The target is a DUF2442 domain-containing protein from Flavobacteriales. Its binding site spans helices and loops and mixes aromatic side chains with acidic ones.

Target sequence: MMTLIWVTKAEYVSDYKINFTFNTGEEVIVNLEQYLDDGIFLKLKKKDYFRNFKLNSWTVEWENGADFSPEFLYSLKPDKELIL

Starting antibody Fv: VH: EVQLVQSGGDLVQPGGSLRLSCAVSGFTSDLRDDTWVRQAPGRGLEWVSLIDFLGQIFYADSVKGRFTISRDNSKNTLYLQMNSLRVEDTAVYYCARYDIGPSRGQDQFYWGQGTLVTVSS VL: DIQMTQSPSALSASVGDRVTITCQASQDIKGFLNWYQQKPGKAPKLLIYDASNLHTGVPSRFSGGGSGTDFTFTISSLQPEDIATYYCHQFLDYVYTFGQGTKVELK

Predicted structure:
């Protein structure tokens, strides 16, 4: 039984949206805009910088050391926003 | 300043029951893992039970069917109900909270002060 | 179950010495390992999370490394306040999640 959540795939969509795939197999587009207003995340407000993330063993991270916890990203799963 | 304040430790006889409490003061996130870890005298740390951030509950094999973890979010308190206690359950019991932030660097890990449970005839 | 084998079980070192503690997992746990410090009579304190990341407020003389099955914890220059027992902790699963501990003493 596995209780740990981590990101297995992350693809830039547009603006501040990334399509995350988790180890659960679940796939969700998350809008991160509202989480960029403070501290280390401020640089991510530049869209070119935001787009330039890398996937480490767990989650997305940026060159300046910013990252998002997989559990946090998973909790943002919006059921209705995934319907295009 | 988050604090985890434990209570409920006691001396009980084998077969007895005891309920441990862990009251959390200060603000923590709604995304959290809550756990019990124990340490027998002169021994290392042993995981006992977990409620994860999704509300899933897990137990160590040594306590399954005898111990019940629960939490009351309105009182911000974690509990461990221990039934059918055995001599080998004698230990200092710690509660711990892993407070999940937006980033890994913002995660916080808090421990209670420990409470002694002694199971002896 | 994932077993964690921690070495050594105890060591003595002098102030200023480099101290190295290892943990070996019975199976691949990727980087899902934390290091804790426990001083006598106190609750454990998180030092290193996710194998190599220094937790906030922890002195820079502490470090961690490794992945997969082999992990290392290092104190670059031992201080008197570092006398404690150190534990590794895997969190890929929950059963038998801690190493046996390493007691660090001053010579």
């Amino acid at each position: 039984m596995m209780t740990l959540i981590w990101v297995t795939k992350a693809e830039y969509v547009s603006d501040y949206k990334i399509n995350f795939t988790f180890n659960t197999g679940e796939e969700v587009i998350v809008n991160l805009e509202q989480y960029l207003d403070d501290g280390i995340f401020l640089k991510l407000k530049k869209k070119d910088y935001f787009r330039n993330f890398k996937l480490n063993s767990w989650t997305v991270e940026w060159e300046n050391g910013a990252d998002f916890s997989p559990e946090f990203l998973y909790s943002l799963k919006p059921d209705k926003e995934l319907i295009l | 300043e988050v604090q985890l304040v434990q209570s409920g430790g006691d001396l009980v006889q084998p077969g007895g029951s005891l309920r441990l409490s862990c009251a959390v003061s200060g603000f923590t996130s709604d995304l959290r893992d809550d756990t019990w870890v124990r340490q027998a005298p002169g021994r290392g740390l042993e995981w006992v039970s977990l409620i994860d951030f999704l509300g899933q509950i897990f137990y160590a094999d040594s306590v399954k069917g005898r111990f019940t973890i629960s939490r009351d979010n309105s009182k911000n308190t974690l509990y461990l109900q221990m039934n059918s206690l055995r001599v080998e359950d004698t230990a200092v019991y710690y509660c711990a909270r892993y407070d999940i932030g937006p980033s890994r660097g913002q995660d916080q890990f808090y421990w209670g002060q420990g409470t002694l449970v002694t199971v002896s005839s | 179950d994932i077993q964690m084998t921690q070495s050594p079980s105890a060591l003595s070192a002098s102030v200023g010495d480099r101290v190295t503690i290892t943990c070996q997992a019975s199976q691949d746990i990727k980087g899902f390992l934390n290091w804790y410090q426990q001083k006598p009579g106190k609750a454990p304190k998180l030092l290193i999370y996710d194998a190599s990341n220094l937790h906030t407020g922890v002195p820079s003389r502490f470090s961690g490394g490794g992945s997969g099955t082999d992990f290392t914890f290092t104190i670059s220059s031992l201080q008197p306040e570092d006398i404690a027992t150190y534990y590794c902790h895997q969190f890929l699963d929950y059963v038998y999640t801690f190493g046996q501990g390493t007691k660090v003493e001053l010579k």

All structures and changes in binding described here are predicted, not measured. Numbering is sequential along each chain. Binder residues are labelled VH or VL, and unlabelled residues belong to the target. Each round modifies the parent sequence, meaning the best design so far.

## Round 1

In VH D52E+F53G+I100L, VH Asp52 starts with no steady target contact, VH Phe53 lies against Ile5, Glu71 and Tyr74, and VH Ile100 against Glu71. The model predicts a far weaker interface, and the starting design is kept.

No reliable pose emerges. Losing the aromatic ring is a plausible cause, but the three replacements are not separated.

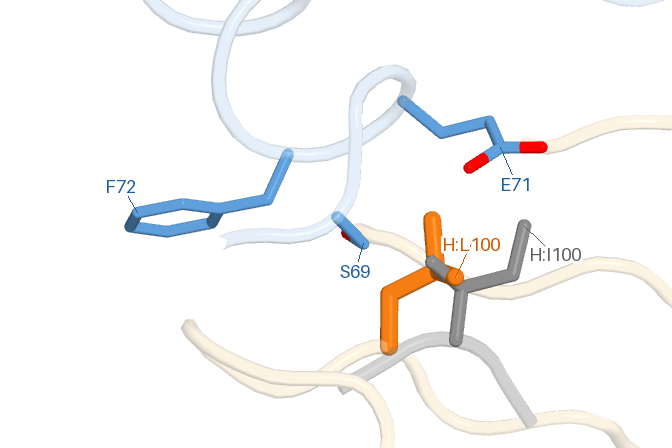
VH I100L near Ser69, Glu71 and Phe72, with the old side chain gray, the new one orange and target residues blue. In every panel, a dashed line is a polar contact in that particular model; a bond that most other predictions lack is treated as absent in the text.

## Round 2

VH D33Y + VL G31P replaces an aspartate with no steady contact and a glycine that grazes Trp58. Predicted affinity goes up, and both replacements enter the parent sequence.

VH Tyr33 hydrogen-bonds to Glu71, and VL Pro31 grazes Ser57. VL Tyr94 gains packing with Met1, while VL Asp50 loses it with Trp58. A hydroxyl donor probably suits Glu71 better than another carboxylate, although the proline may contribute.

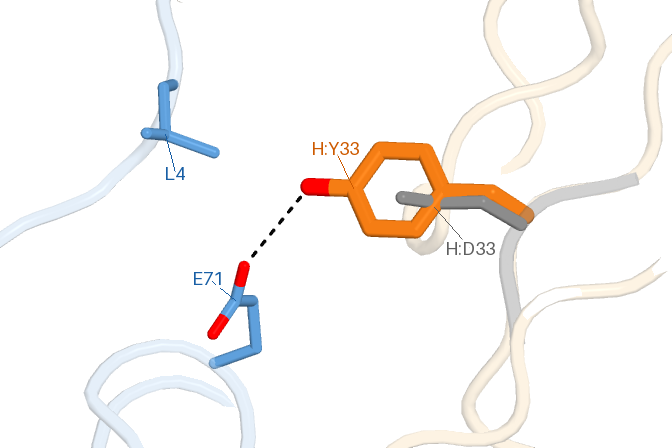
VH D33Y with Leu4 and Glu71.

## Round 3

VH P102I changes a CDR-H3 proline that rests on Phe72 and shares a backbone hydrogen bond with Ser69. With it in place, predicted binding is stronger than for the parent sequence, and it is carried forward.

VH Ile102 keeps that bond and contacts Phe41, Phe68 and Phe72, while VL Pro31 settles against Ser57. The branched hydrophobic side chain likely fills this aromatic cluster better than proline.

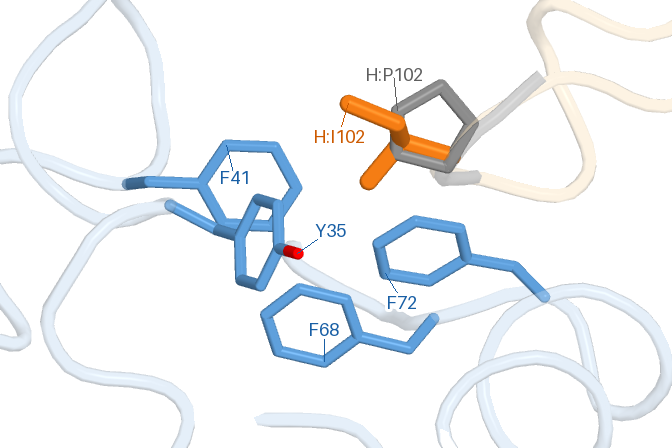
VH P102I with Tyr35, Phe41, Phe68 and Phe72.

## Round 4

VH D107R reverses the charge of a residue that only brushes Ser69. Relative to the parent sequence, it gives an equivalent predicted binder and is not retained.

VH Arg107 forms a salt bridge with Glu71, and VH Arg104 gains one with Asp67. Losses may offset these: the hydrogen bonds from VH Tyr33 to Glu71 and VH Arg104 to Ser69, and the contact of VH Leu31 with Ser75.

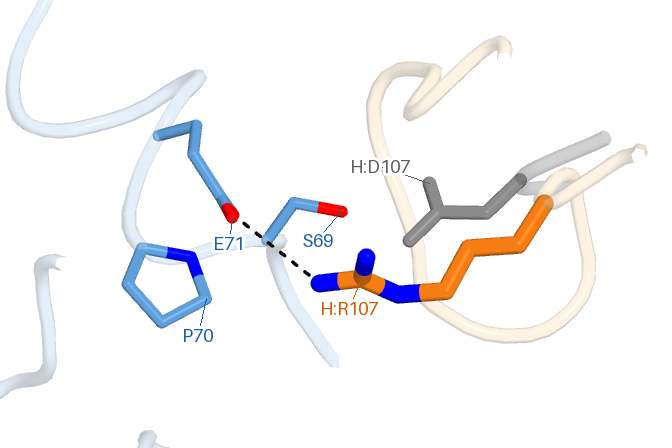
VH D107R with Ser69, Pro70 and Glu71.

## Round 5

VH D34E+G105K + VL K30R alters two VH residues without steady contacts and a VL lysine lying against Trp6. The predicted direction for binding is upward, and all three join the parent sequence.

VH Lys105 forms salt bridges with Glu61 and Asp67 and hydrogen-bonds to the Gly65 backbone. VH Ser103 switches from packing to hydrogen bonding with Asp67. VL Arg30 keeps Trp6 and adds a hydrogen bond to the Ser57 backbone, while VH Glu34 remains unengaged. Charge pairing with the acidic patch is a likely contributor, though no replacement is isolated.

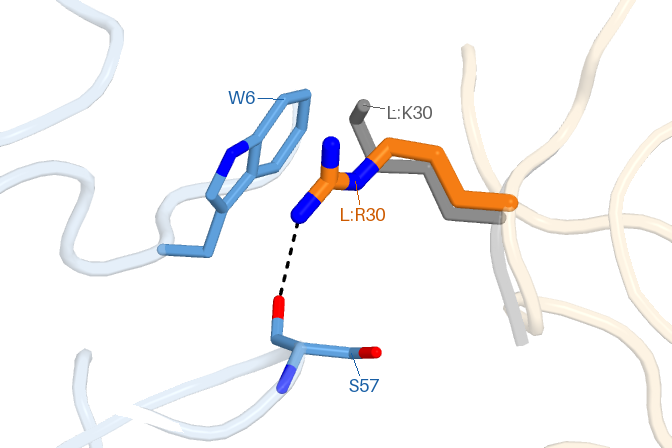
VL K30R with Trp6 and Ser57.

## Round 6

VH Q56E + VL L92M changes a glutamine that brushes Met2 and a leucine that contacts Trp6. The pair seems to leave predicted affinity intact and is set aside.

VL Met92 preserves the Trp6 contact, consistent with a like-for-like hydrophobic exchange. VH Glu56 has no steady partner.

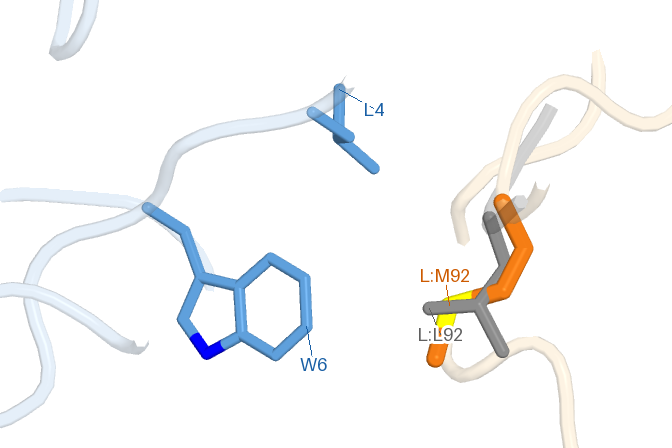
VL L92M with Leu4 and Trp6.

## Round 7

VH I102N + VL F32W replaces the isoleucine touching Phe41, Phe68 and Phe72 and a phenylalanine touching Leu4, Trp6 and Trp58. The model predicts a weaker interface, so the parent sequence stands.

VH Asn102 keeps the Ser69 backbone bond but, of the three rings, retains only Phe72. VL Trp32 keeps all its partners. The VH Arg104–Glu71 salt bridge, VL Pro31–Ser57 packing and VL Asp50–Trp58 hydrogen bond disappear. A polar amide probably suits the aromatic cluster poorly, although the bulkier tryptophan may also disturb its neighbours.

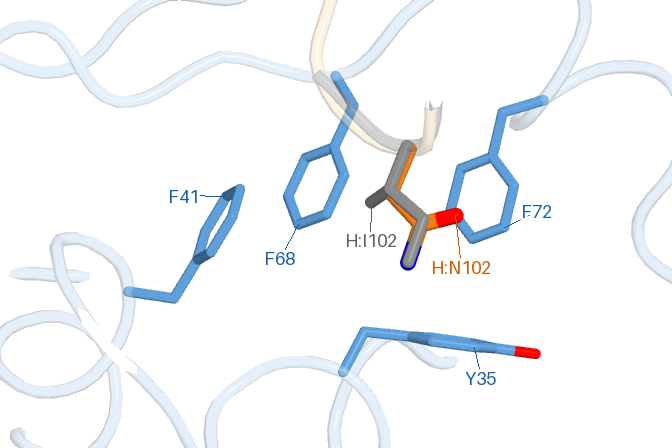
VH I102N with Tyr35, Phe41, Phe68 and Phe72.

## Round 8

VH Y98T removes a ring that has no steady target contact. Predicted affinity stays about the same, and the parent sequence is kept. The threonine is likewise unengaged, suggesting little direct role for this position.

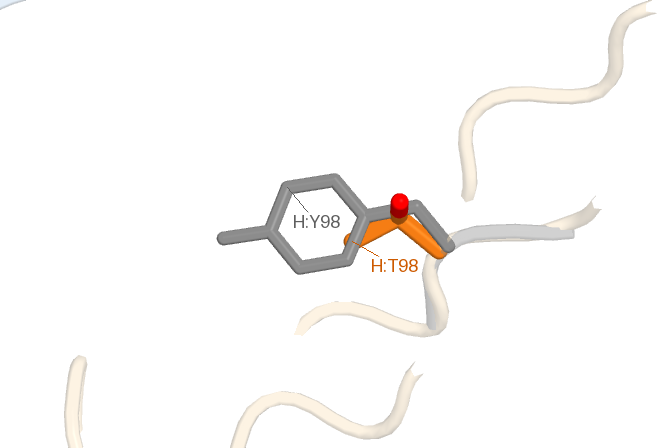
VH Y98T, with no target residue close enough to draw.

## Round 9

VH Y98T+D107R combines replacements of the unengaged tyrosine and the aspartate that brushes Ser69. With both in place, modelled binding about matches the parent sequence, and neither is adopted.

VH Arg107 again pairs with Glu71, but VH Arg104 loses its bridge to that residue, and VH Lys105 trades its Asp67 bridge for packing. The added charge appears to redistribute interactions without net benefit.

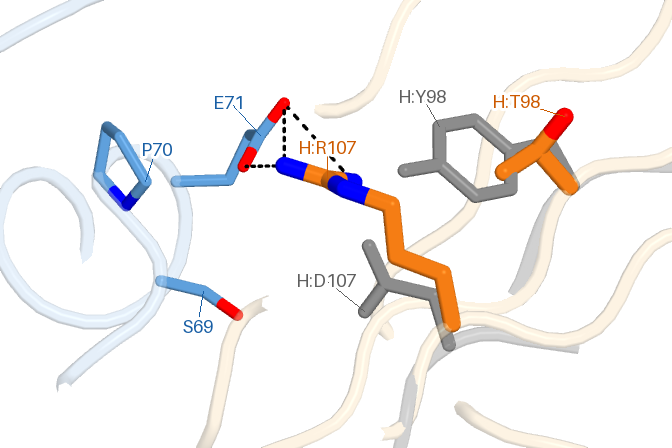
VH Y98T+D107R with Ser69, Pro70 and Glu71.

## Round 10

VL L33V shortens a CDR-L1 side chain lacking steady target contact. It makes the Fv an equivalent predicted binder, and the parent sequence remains. Valine also finds no partner, which fits that result.

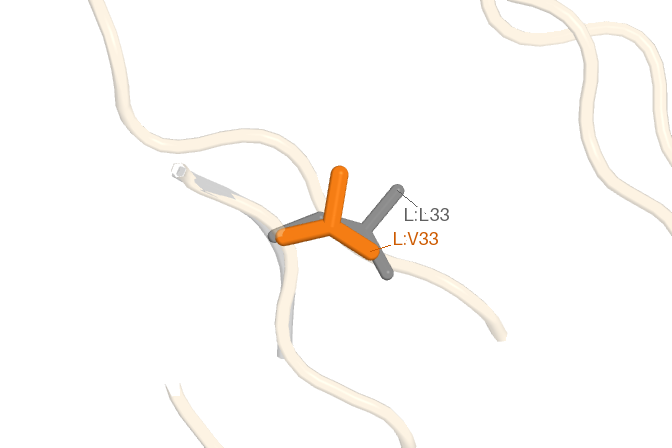
VL L33V, with no target residue close enough to draw.

## Round 11

In VH L31M+Y33F + VL P31L, the original leucine contacts Glu71, Phe72 and Ser75, the tyrosine both packs against and hydrogen-bonds to Glu71, and the proline rests on Ser57. Computed binding shows no clear shift, and the set is dropped.

VH Met31 keeps Glu71 and Phe72, VH Phe33 only skims Thr3 and Glu71, and VL Leu31 skims Ser57. The VH Arg104–Glu71 bridge is also lost. The contacts do not explain why these losses are tolerated.

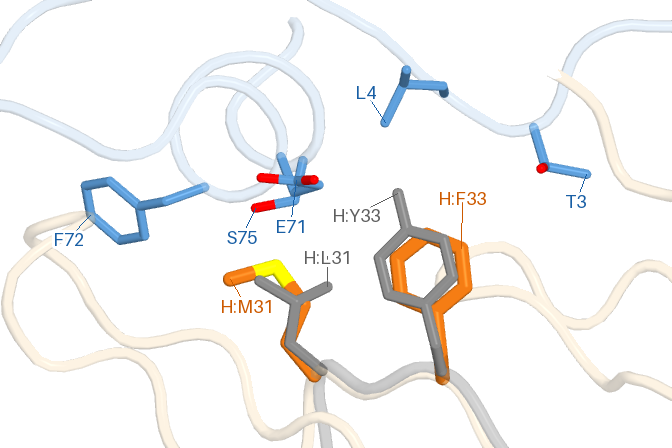
VH L31M+Y33F with Thr3, Leu4, Glu71, Phe72 and Ser75.

## Round 12

VH R32N neutralizes a CDR-H1 residue with no steady target partner. It appears to leave modelled affinity intact and is not kept. The asparagine makes no steady contact either, so this charge probably matters little to the interface.

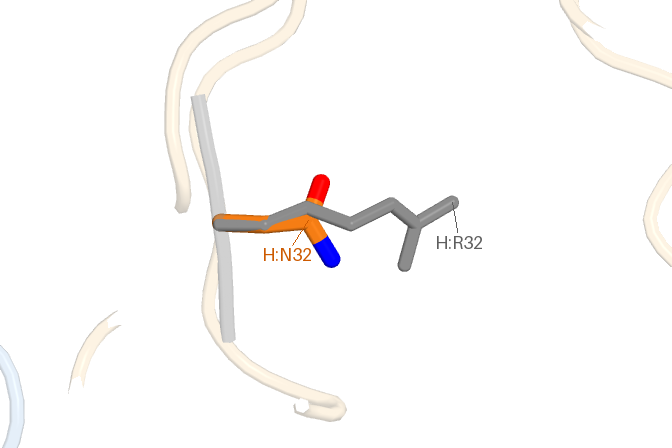
VH R32N, with no target residue close enough to draw.

## Round 13

VH Q56E, now alone, replaces the glutamine that brushes Met2. The model predicts an interface of similar strength, and the parent sequence stands. The glutamate merely grazes Met1, suggesting a peripheral position.

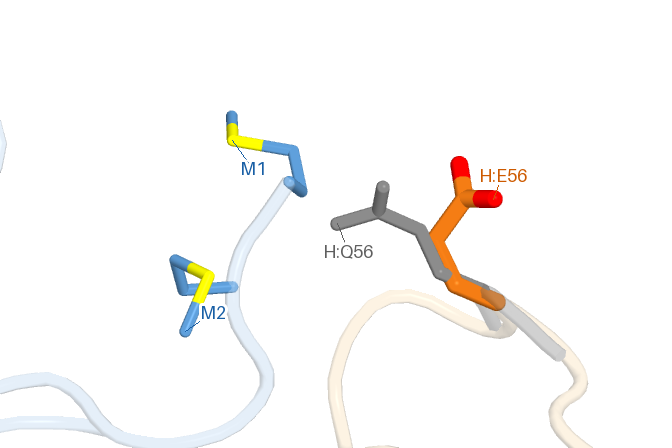
VH Q56E with Met1 and Met2.

## Round 14

VH L31N + VL F32I+D93L changes the leucine on Glu71, Phe72 and Ser75, the phenylalanine on Leu4, Trp6 and Trp58, and an aspartate grazing Thr3. Predicted affinity stays level, and the variant is set aside.

VH Asn31 only skims its former partners, and VL Ile32 keeps just Trp58. The VH Arg104–Glu71 bridge, VL Pro31–Ser57 packing and VL Asp50–Trp58 hydrogen bond are lost. Gains along the target's N-terminus may compensate: VL Leu93 contacts Thr3, VH Tyr33 contacts Leu4, and VL Leu92 and VL Tyr94 form backbone hydrogen bonds with Leu4 and Met2, respectively.

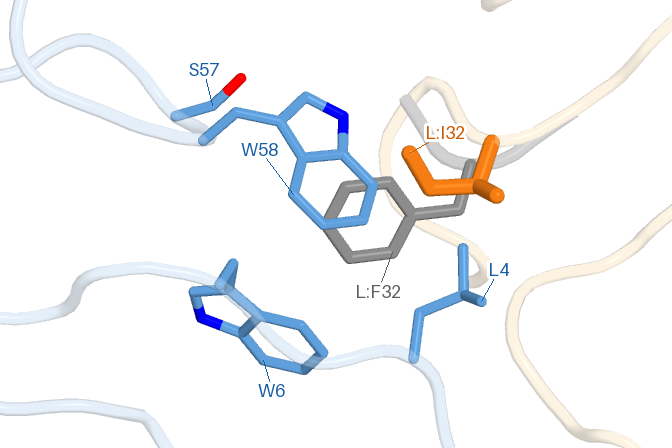
VL F32I with Leu4, Trp6, Ser57 and Trp58.

## Round 15

VH F53Y+I102T + VL F32Y alters three packing residues: VH Phe53 on Ile5, Glu71 and Tyr74, VH Ile102 in the phenylalanine cluster, and VL Phe32 on Leu4, Trp6 and Trp58. With these in place, predicted binding is weaker than for the parent sequence, which is retained.

Both tyrosines preserve their contacts, and VL Tyr32 adds a hydrogen bond to the Ser57 backbone. VH Thr102 loses Phe41, and the VH Arg104–Glu71 bridge breaks. As in round 7, reduced hydrophobic packing at VH 102 is the likely cost, though both variants also enlarge VL 32.

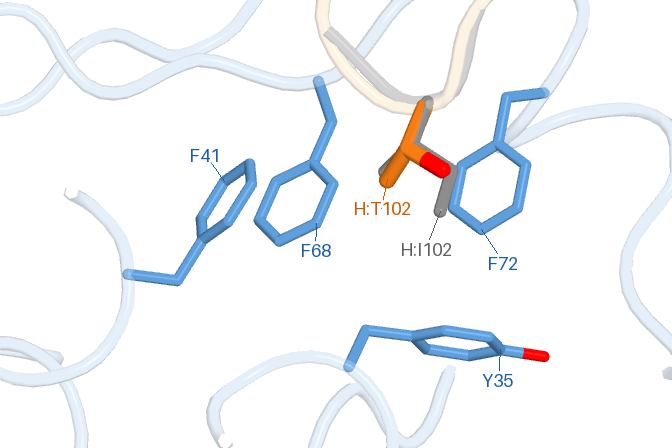
VH I102T with Tyr35, Phe41, Phe68 and Phe72.

## Round 16

VL L92M+Y96Q replaces the leucine on Trp6 and a tyrosine without steady contact. Relative to the parent sequence, the pair gives a comparable predicted binder and is not adopted. VL Met92 again holds Trp6 and VL Gln96 stays unengaged, consistent with an unchanged interface.

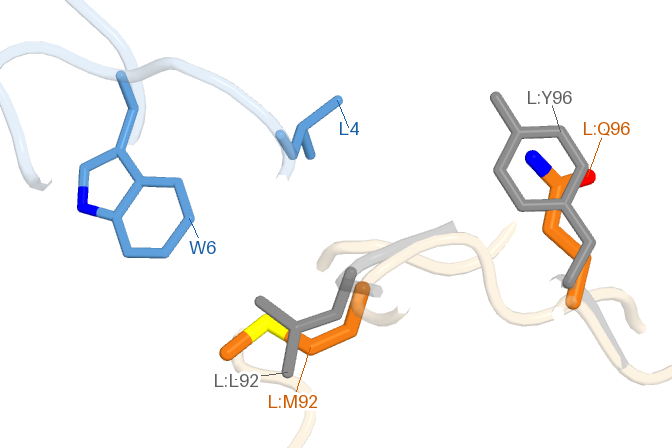
VL L92M+Y96Q with Leu4 and Trp6.

## Best design and target preferences

The best design comes from round 5 and carries VH D33Y+D34E+P102I+G105K + VL K30R+G31P. It is predicted to bind far better than the starting Fv.

Final sequence: VH: EVQLVQSGGDLVQPGGSLRLSCAVSGFTSDLRYETWVRQAPGRGLEWVSLIDFLGQIFYADSVKGRFTISRDNSKNTLYLQMNSLRVEDTAVYYCARYDIGISRKQDQFYWGQGTLVTVSS VL: DIQMTQSPSALSASVGDRVTITCQASQDIRPFLNWYQQKPGKAPKLLIYDASNLHTGVPSRFSGGGSGTDFTFTISSLQPEDIATYYCHQFLDYVYTFGQGTKVELK

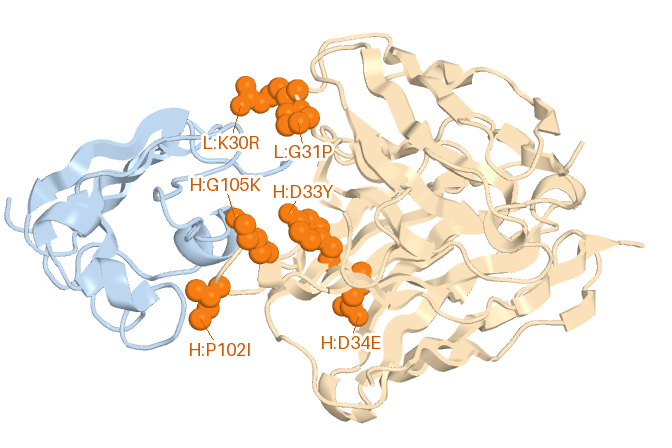
The final complex, with the target pale blue, the binder pale orange and side chains that differ from the start as orange spheres.

The predictions favor a CDR-H3 that hydrogen-bonds through its backbone to Asp67 and Ser69 and places a hydrophobic side chain against Phe41, Phe68 and Phe72. Isoleucine at VH 102 does this and is the only gain traced to a single replacement. Lysine at VH 105, facing Glu61 and Asp67, and arginine at VL 30, against Trp6, are favored as part of a group. Tyrosine at VH 33 also arrives in a favorable pair, though its hydrogen bond to Glu71 appears dispensable.

Hydrophobic packing carries much of the remainder, with VH Phe53 and VH Leu54 at Tyr74, and VL Phe32, VL Phe91 and VL Leu92 across Leu4, Trp6 and Trp58. The predictions argue against polar residues at VH 102 and glycine at VH 53, although these are seen only in combinations. They show no benefit from another positive charge toward Glu71 at VH 107, or from the isolated replacements at positions with little or no target contact.